Reshaping a minibinder for a ricin B lectin domain

A protein surface built mostly from loops poses an awkward chemical problem. Oily side chains lie among polar groups and exposed backbone, and a binder must cover the former while replacing any hydrogen bonds to water that it takes from the latter. Here that surface belongs to a ricin B lectin domain-containing protein from Paxillus, and the binder has 73 residues.

Target sequence: MVILYKKIGTSDGRFLTLLTGGGPVTAEADNPGALNQIWGIPDLNGEDSTIQNLGYPRPQPFAVLDPAGSTVVGGHPSIDWKINSEDGSNFNIHKVGSDLTWTIAPGVGSIVTLSAENLTDPAQQLVLVPAAT

Starting binder: QSEEEEEEEDEEMVRMIMEMMLRFLKSAREDGSFSERDYRNFENFREMYPEYADEYAPYWEEMERIVEELRRQ

In silico complex, binder last:
């Protein structure tokens, strides 16, 4: 199985970050060389996948749901996410079997919440930037 | 999942992390751009992955040489 290592960027140039291992995923200013902005994503050829933060000792936290199911946090055990793109350049990430989609308001430090899918909403548009070759 | 498969995945991930950090440092050396934040990121990396330091000593030695060189600039 091949693991892809990506930075996950918002449409306005922030990057999804796990500032504490069990805390919320937030959109922060780019911090080159910071492993807490790098995510491992198994390349399952369009299948649902986990999203794992690399900035922490083993076991590295996954992107999962908070207990209320309304925000994305670091934690265990992993859950699967659906990562879709209509154009191969802009991506959305949503809960498997649901239209609840990763949504990030403007502003450094904004948390990742789940909202009903809206493919025209820039707050739900992400880019996957290779972290390494 | 078997114990052997978990170890192989762990080894691949650790190797990728080491290679990625080393590549970052080599790029910083070429660019001449290495901030205090970059140094702090490297220190955090060292502190977060202590169990890998002995196993990947050649990678660590090269990374430390590059960091020392960049700090003297």
């Amino acid at each position: 199985m091949v693991i892809l290592y990506k930075k996950i960027g918002t449409s306005d140039g922030r990057f999804l970050t796990l500032l504490t291992g069990g805390g919320p995923v937030t959109a922060e200013a780019d911090n080159p060389g910071a492993l807490n902005q790098i995510w491992g994503i198994p390349d399952l050829n369009g299948e649902d996948s986990t999203i794992q933060n690399l900035g922490y000792p083993r076991p590295q936290p996954f992107a999962v749901l908070d207990p209320a199911g309304s925000t994305v946090v670091g934690g265990h055990p992993s859950i699967d996410w659906k990562i879709n793109s209509e154009d191969g350049s802009n991506f959305n990430i949503h809960k498997v079997g649901s239209d609840l989609t990763w949504t990030i308001a403007p502003g450094v430090g904004s948390i990742v919440t789940l909202s009903a899918e809206n493919l025209t909403d820039p707050a739900q548009q992400l880019v996957l930037v290779p972290a390494a070759t | 999942q078997s114990e052997e498969e978990e170890e192989e995945e762990d080894e691949e991930m650790v190797r990728m992390i080491m290679e990625m950090m080393l590549r970052f440092l080599k790029s910083a050396r070429e660019d001449g751009s290495f901030s205090e934040r970059d140094y702090r990121n490297f220190e955090n990396f060292r502190e977060m992955y202590p169990e890998y330091a002995d196993e990947y000593a050649p990678y660590w030695e090269e990374m430390e040489r590059i960091v020392e060189e960049l700090r003297r600039q």

Nothing here is measured: the structures are computed, and each change in binding reflects a model's judgment of the interface. Every trial mutates the parent sequence, meaning the best binder so far. At the outset, the model cannot place the binder on the target with confidence.

The first trial is Asn41→Met, in the binder's second helix, where the asparagine has no reliable contacts to describe. The mutation is predicted to diminish binding and is dropped. The variant has no dependable pose either, so contacts cannot explain the result.

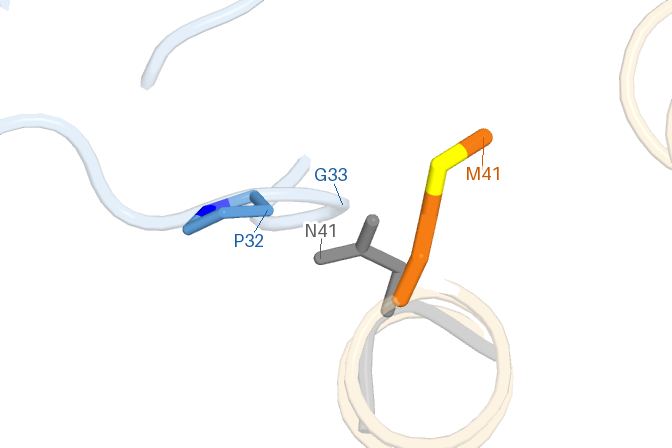
Asn41→Met near target Pro32 and Gly33, with the old binder overlaid on the new pose (old side chain gray, new orange, target residues blue). Throughout, dashed lines are the polar contacts of just the one model drawn; the description keeps to bonds found in a majority of the models.

Met20→Tyr changes a residue in the first helix, likewise without known partners. Predicted binding gets a large boost, and this variant becomes the parent sequence. Tyr20 rests against target Gly33, Leu35, Ile38 and Ala131 and hydrogen-bonds to the Gly33 backbone. Tyrosine probably suits this spot because its ring covers nonpolar surface while its hydroxyl can satisfy exposed backbone.

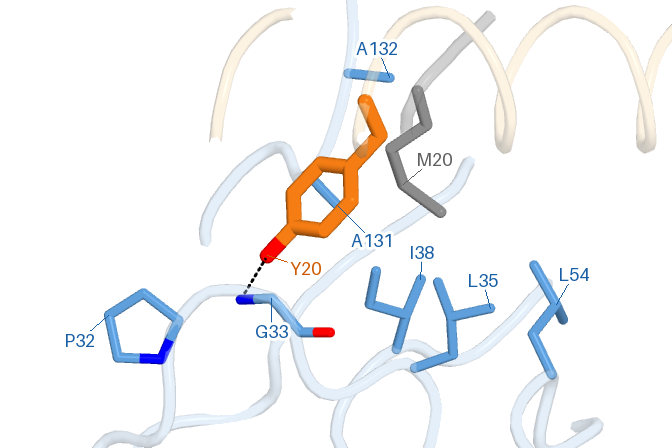
Met20→Tyr among target Pro32, Gly33, Leu35, Ile38, Leu54, Ala131 and Ala132.

One helical turn along, Phe24→Glu replaces a ring lying on target Pro32 and Gly33. This is predicted to diminish binding, so Phe24 stays. Glutamate reaches only Pro32, and binder Tyr20 loses target Leu35. A carboxylate is likely a poor substitute for a flat, nonpolar face against this loop.

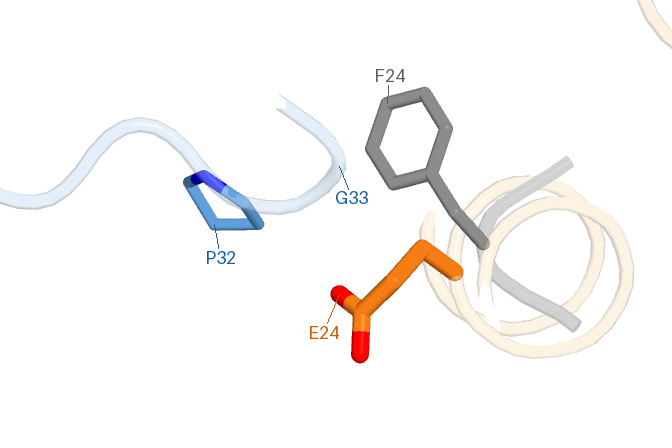
Phe24→Glu beside target Pro32 and Gly33.

Arg23→Lys alters a first-helix residue that only grazes target Thr133. Predicted binding is essentially unchanged, and the parent sequence stands. Lysine grazes the same residue, suggesting that either long, positive side chain can serve at this edge.

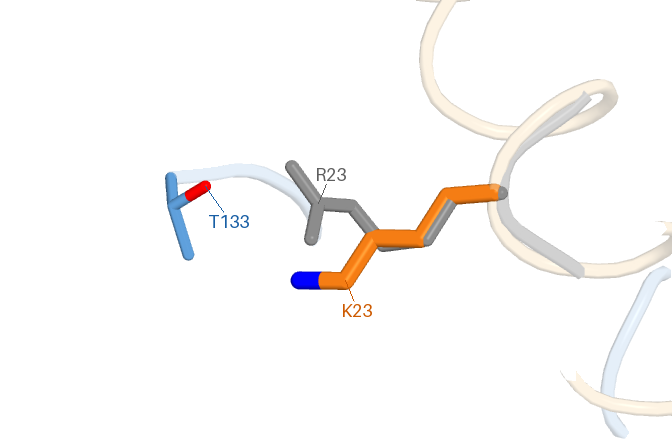
Arg23→Lys beside target Thr133.

Earlier in that helix, Asp10→Asn neutralizes a residue in faint contact with target Arg58. The change is predicted to boost binding and is kept. Asn10 lies against Arg58, and binder Tyr20 moves its hydrogen bond to the target's Pro32 backbone. Binder Met21 loses target Gly33, and binder Tyr49 its bond to target Gln60. Closer packing may matter more at position 10 than an opposing charge.

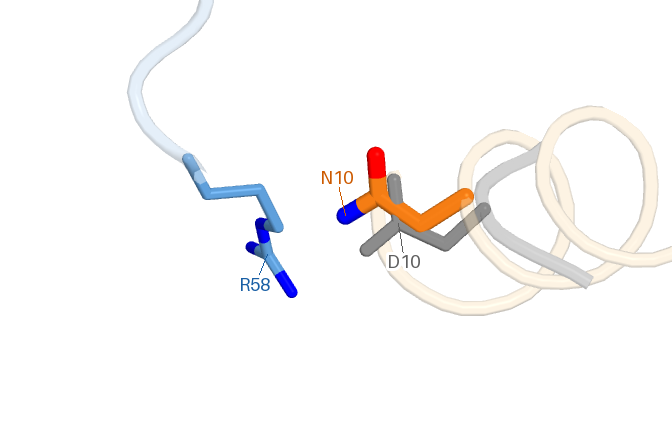
Asp10→Asn beside target Arg58.

Phe24→Met/Glu47→Asp combines the ring on target Pro32 and Gly33 with a second-helix residue that has no lasting partner. The pair is predicted to diminish binding sharply and is discarded. Met24 merely brushes Gly33 and Asp47 stays out of contact, although binder Asn41 gains a bond to the target's Pro32 backbone. Losing the ring is the likelier cause, as with glutamate, but this trial cannot separate the mutations.

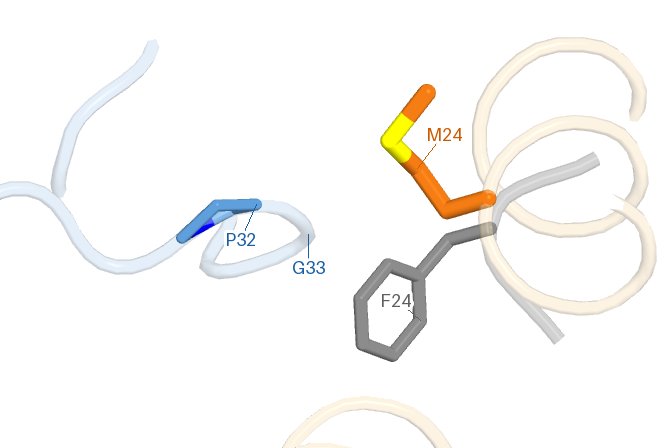
Phe24→Met beside target Pro32 and Gly33.

In Glu12→Gln/Met48→Leu, the first-helix glutamate has no steady partner, while the second-helix methionine sits on target Gly55 and Tyr56. Together they are predicted to boost binding, and both enter the parent sequence. Gln12 contacts target Ile3 and Tyr5 and hydrogen-bonds to the Ile3 backbone. Leu48 keeps methionine's partners and adds target Pro57, while binder Tyr20 returns its bond to target Gly33. Either the neutral amide or the branched leucine could account for the gain.

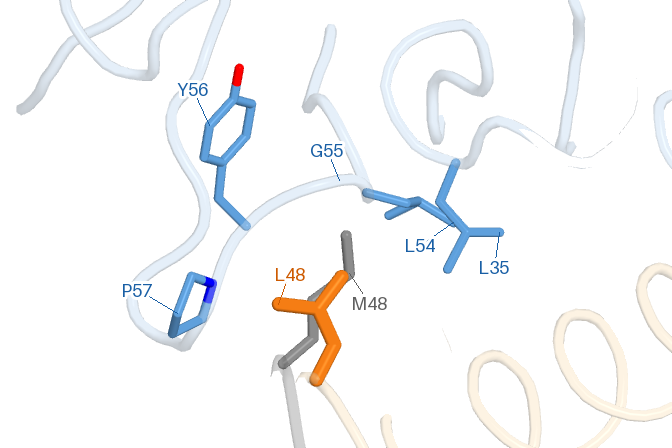
Met48→Leu near target Leu35, Leu54, Gly55, Tyr56 and Pro57.

Arg23→Pro replaces an arginine that by now leans on target Ala132 and Thr133 and bonds to the latter's backbone. Predicted binding falls steeply, and Arg23 remains. Pro23 holds no steady contact, and binder Gln12 loses target Tyr5. Unlike lysine, proline lacks the backbone NH that a helix needs, so it may distort the segment carrying Tyr20 and Phe24.

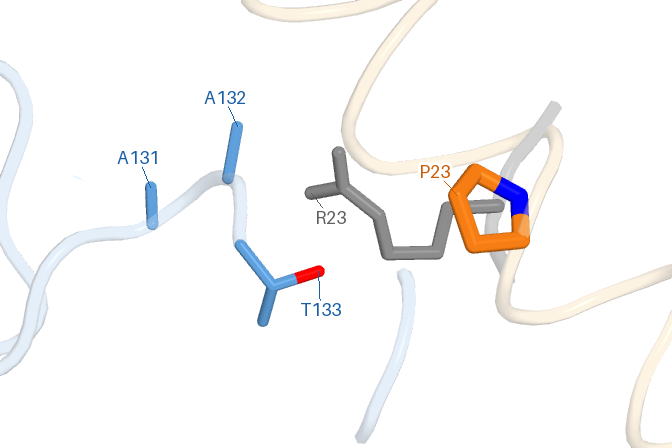
Arg23→Pro near target Ala131, Ala132 and Thr133.

Tyr20→Ser/Leu48→Ala/Tyr52→Lys involves the ring on target Gly33, Leu35, Ile38 and Ala131, the leucine on target Gly55 through Pro57, and a loop tyrosine bonded to target Arg58. The set is predicted to diminish binding greatly and is rejected. No reliable pose survives. Shrinking the side chains at 20 and 48 plausibly strips away too much packing, though no single mutation can be blamed.

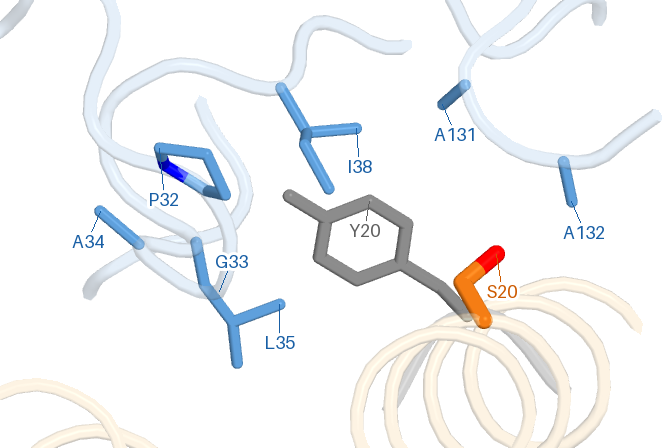
Tyr20→Ser, overlaid on the parent's pose, with target Pro32, Gly33, Ala34, Leu35, Ile38, Ala131 and Ala132.

Asn41→Lys changes an amide that now hydrogen-bonds to target Asn31 and the Pro32 backbone and nestles against Gly33 and Ala34. A large drop in binding is predicted, so the asparagine is retained. The model can no longer place the binder confidently. A short, neutral amide may fit this tight loop better than a long, flexible chain.

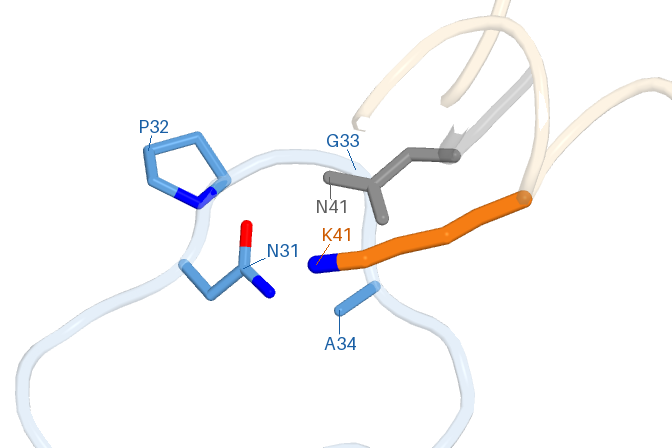
Asn41→Lys, overlaid on the parent's pose, with target Asn31, Pro32, Gly33 and Ala34.

Next comes Arg37→Gln/Phe45→Trp/Tyr52→Trp. In the second helix, Arg37 touches and bonds to target Asn31, and Phe45 lies on target Leu35, while Tyr52 bonds to target Arg58. These mutations are predicted to diminish binding severely, and none is kept. The pose becomes uncertain. Bulky tryptophans might crowd the interface, but there are no contacts to confirm this.

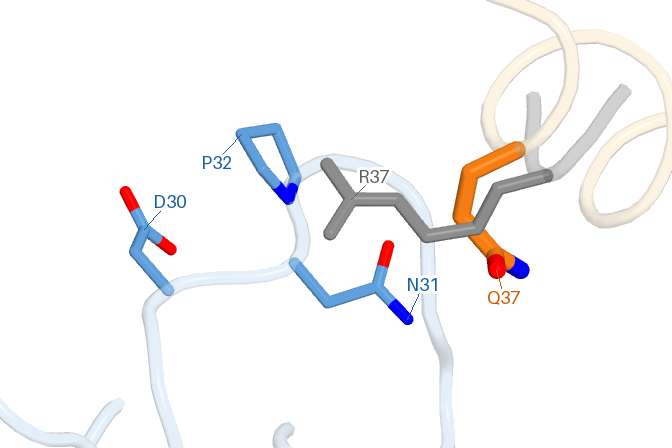
Arg37→Gln near target Asp30, Asn31 and Pro32.

Glu9→Ser/Val14→Thr alters first-helix residues that skim the target, the former at Met1 and Tyr5 and the latter at Arg58. Predicted binding declines, leaving the parent sequence as it is. Ser9 brushes target Ile3 and Tyr5, and Thr14 still skims Arg58. Such faint contacts explain little, though serine and threonine may make the helix less stable.

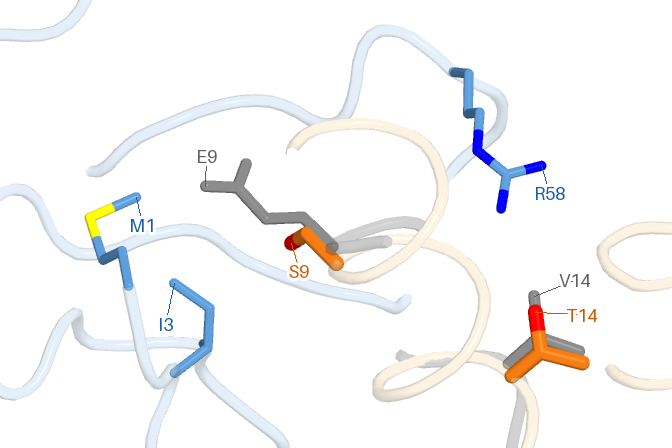
Glu9→Ser/Val14→Thr near target Met1, Ile3 and Arg58.

In Met13→Val/Arg37→Trp/Tyr49→Leu, the methionine covers target Tyr5 and Leu54, and the arginine bonds to target Asn31. The loop tyrosine touches target Leu35 and bonds to Gln60 and the Leu54 backbone. The combination is predicted to diminish binding heavily and is set aside. Again no trustworthy pose emerges. Valine's shorter reach and the missing tyrosine hydroxyl are possible causes, as is tryptophan's bulk.

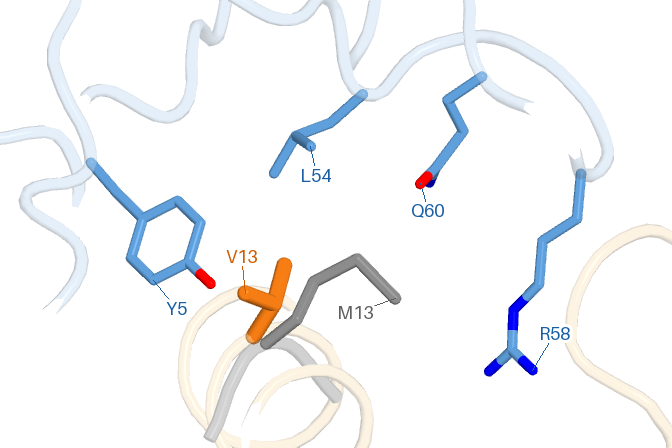
Met13→Val, overlaid on the parent's pose, with target Tyr5, Leu54, Arg58 and Gln60.

Asn10→Tyr/Met16→Phe/Arg37→Glu replaces residues that, respectively, bond to target Arg58, lie on target Tyr5 and Ala132, and bond to target Asn31. The trio is predicted to boost binding and is carried forward. Tyr10 rests on Arg58, Phe16 spans Tyr5, Leu54 and Ala131, and Glu37 preserves the Asn31 bond despite its reversed charge. Binder Glu7 gains a salt bridge to Arg58, Tyr20 shifts its bond back to target Pro32, and Gln12 loses its Ile3 bond and Tyr5 contact. Broader aromatic packing is a plausible explanation, but the mutations share the credit.

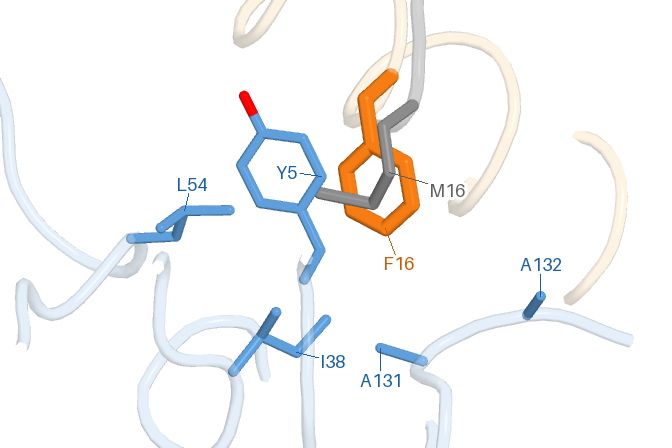
Met16→Phe among target Tyr5, Ile38, Leu54, Ala131 and Ala132.

Asn41→Lys returns in this new background, where the asparagine bonds to target Asn31 and touches Gly33 and Ala34. It is predicted to diminish binding, less drastically than before, and is dropped. Lys41 keeps those contacts and adds a bond to the target's Pro32 backbone, while binder Glu37 stops packing on Asn31. Lysine's length or flexibility may carry a cost that the added bond does not repay.

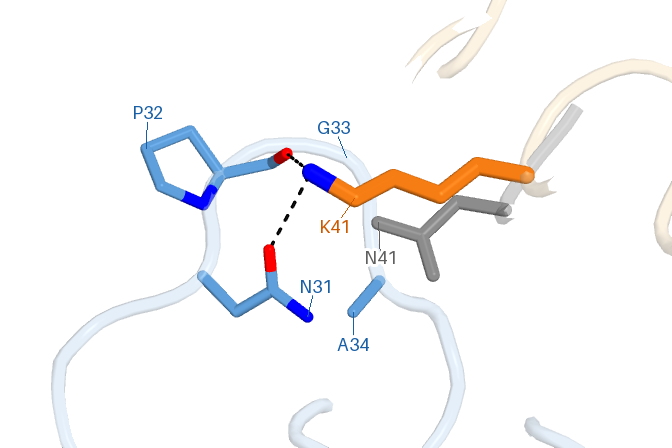
Asn41→Lys with target Asn31, Pro32, Gly33 and Ala34.

Glu9→Asp shortens an acid in light contact with target Met1 and Tyr5. Predicted binding holds about level, and Glu9 stays. Asp9 settles against Met1, so this peripheral position seems to accept either acid.

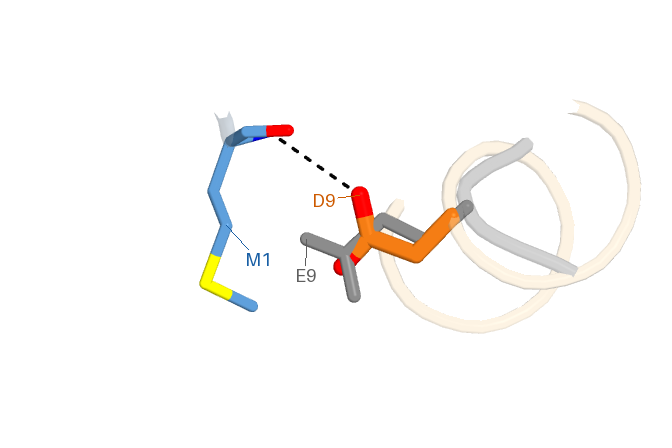
Glu9→Asp beside target Met1.

The best design overall is the parent sequence produced by Asn10→Tyr/Met16→Phe/Arg37→Glu, which also inherits Gln12, Tyr20 and Leu48. It has a confidently modelled interface and is predicted to bind far better than the starting binder.

Final binder: QSEEEEEEEYEQMVRFIMEYMLRFLKSAREDGSFSEEDYRNFENFRELYPEYADEYAPYWEEMERIVEELRRQ

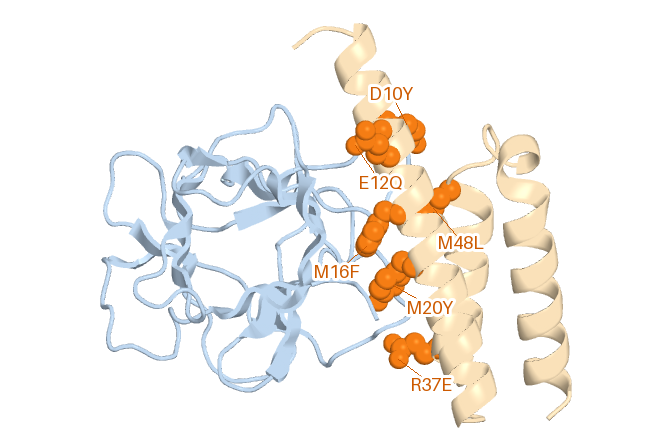
The final complex, with the target pale blue, the binder pale orange and side chains that differ from the start as orange spheres.

For this target, the predictions favor a broad nonpolar face with well-placed hydrogen bonds. The clearest anchor is tyrosine at binder position 20, covering target Leu35, Ile38 and Ala131 while bonding to loop backbone, with phenylalanine at 24 lying over target Pro32 and Gly33. Binder Met13, Phe16, Ile17, Met21 and Phe45 extend the hydrophobic cover across target Tyr5, Leu35 and Leu54, and binder Leu48 rests on target Gly55 through Pro57, though none of these was tested alone.

Around that core, the predictions favor a compact amide at binder position 41 and a hydrogen-bonding side chain at 37, both facing target Asn31. Target Arg58 is met by neutral packing from binder position 10 and an acid at 7. Positions 9 and 23 tolerate conservative swaps. The changes to avoid are proline at 23, lysine or methionine at 41, loss of the ring at 24, and shrinking several packing side chains at once.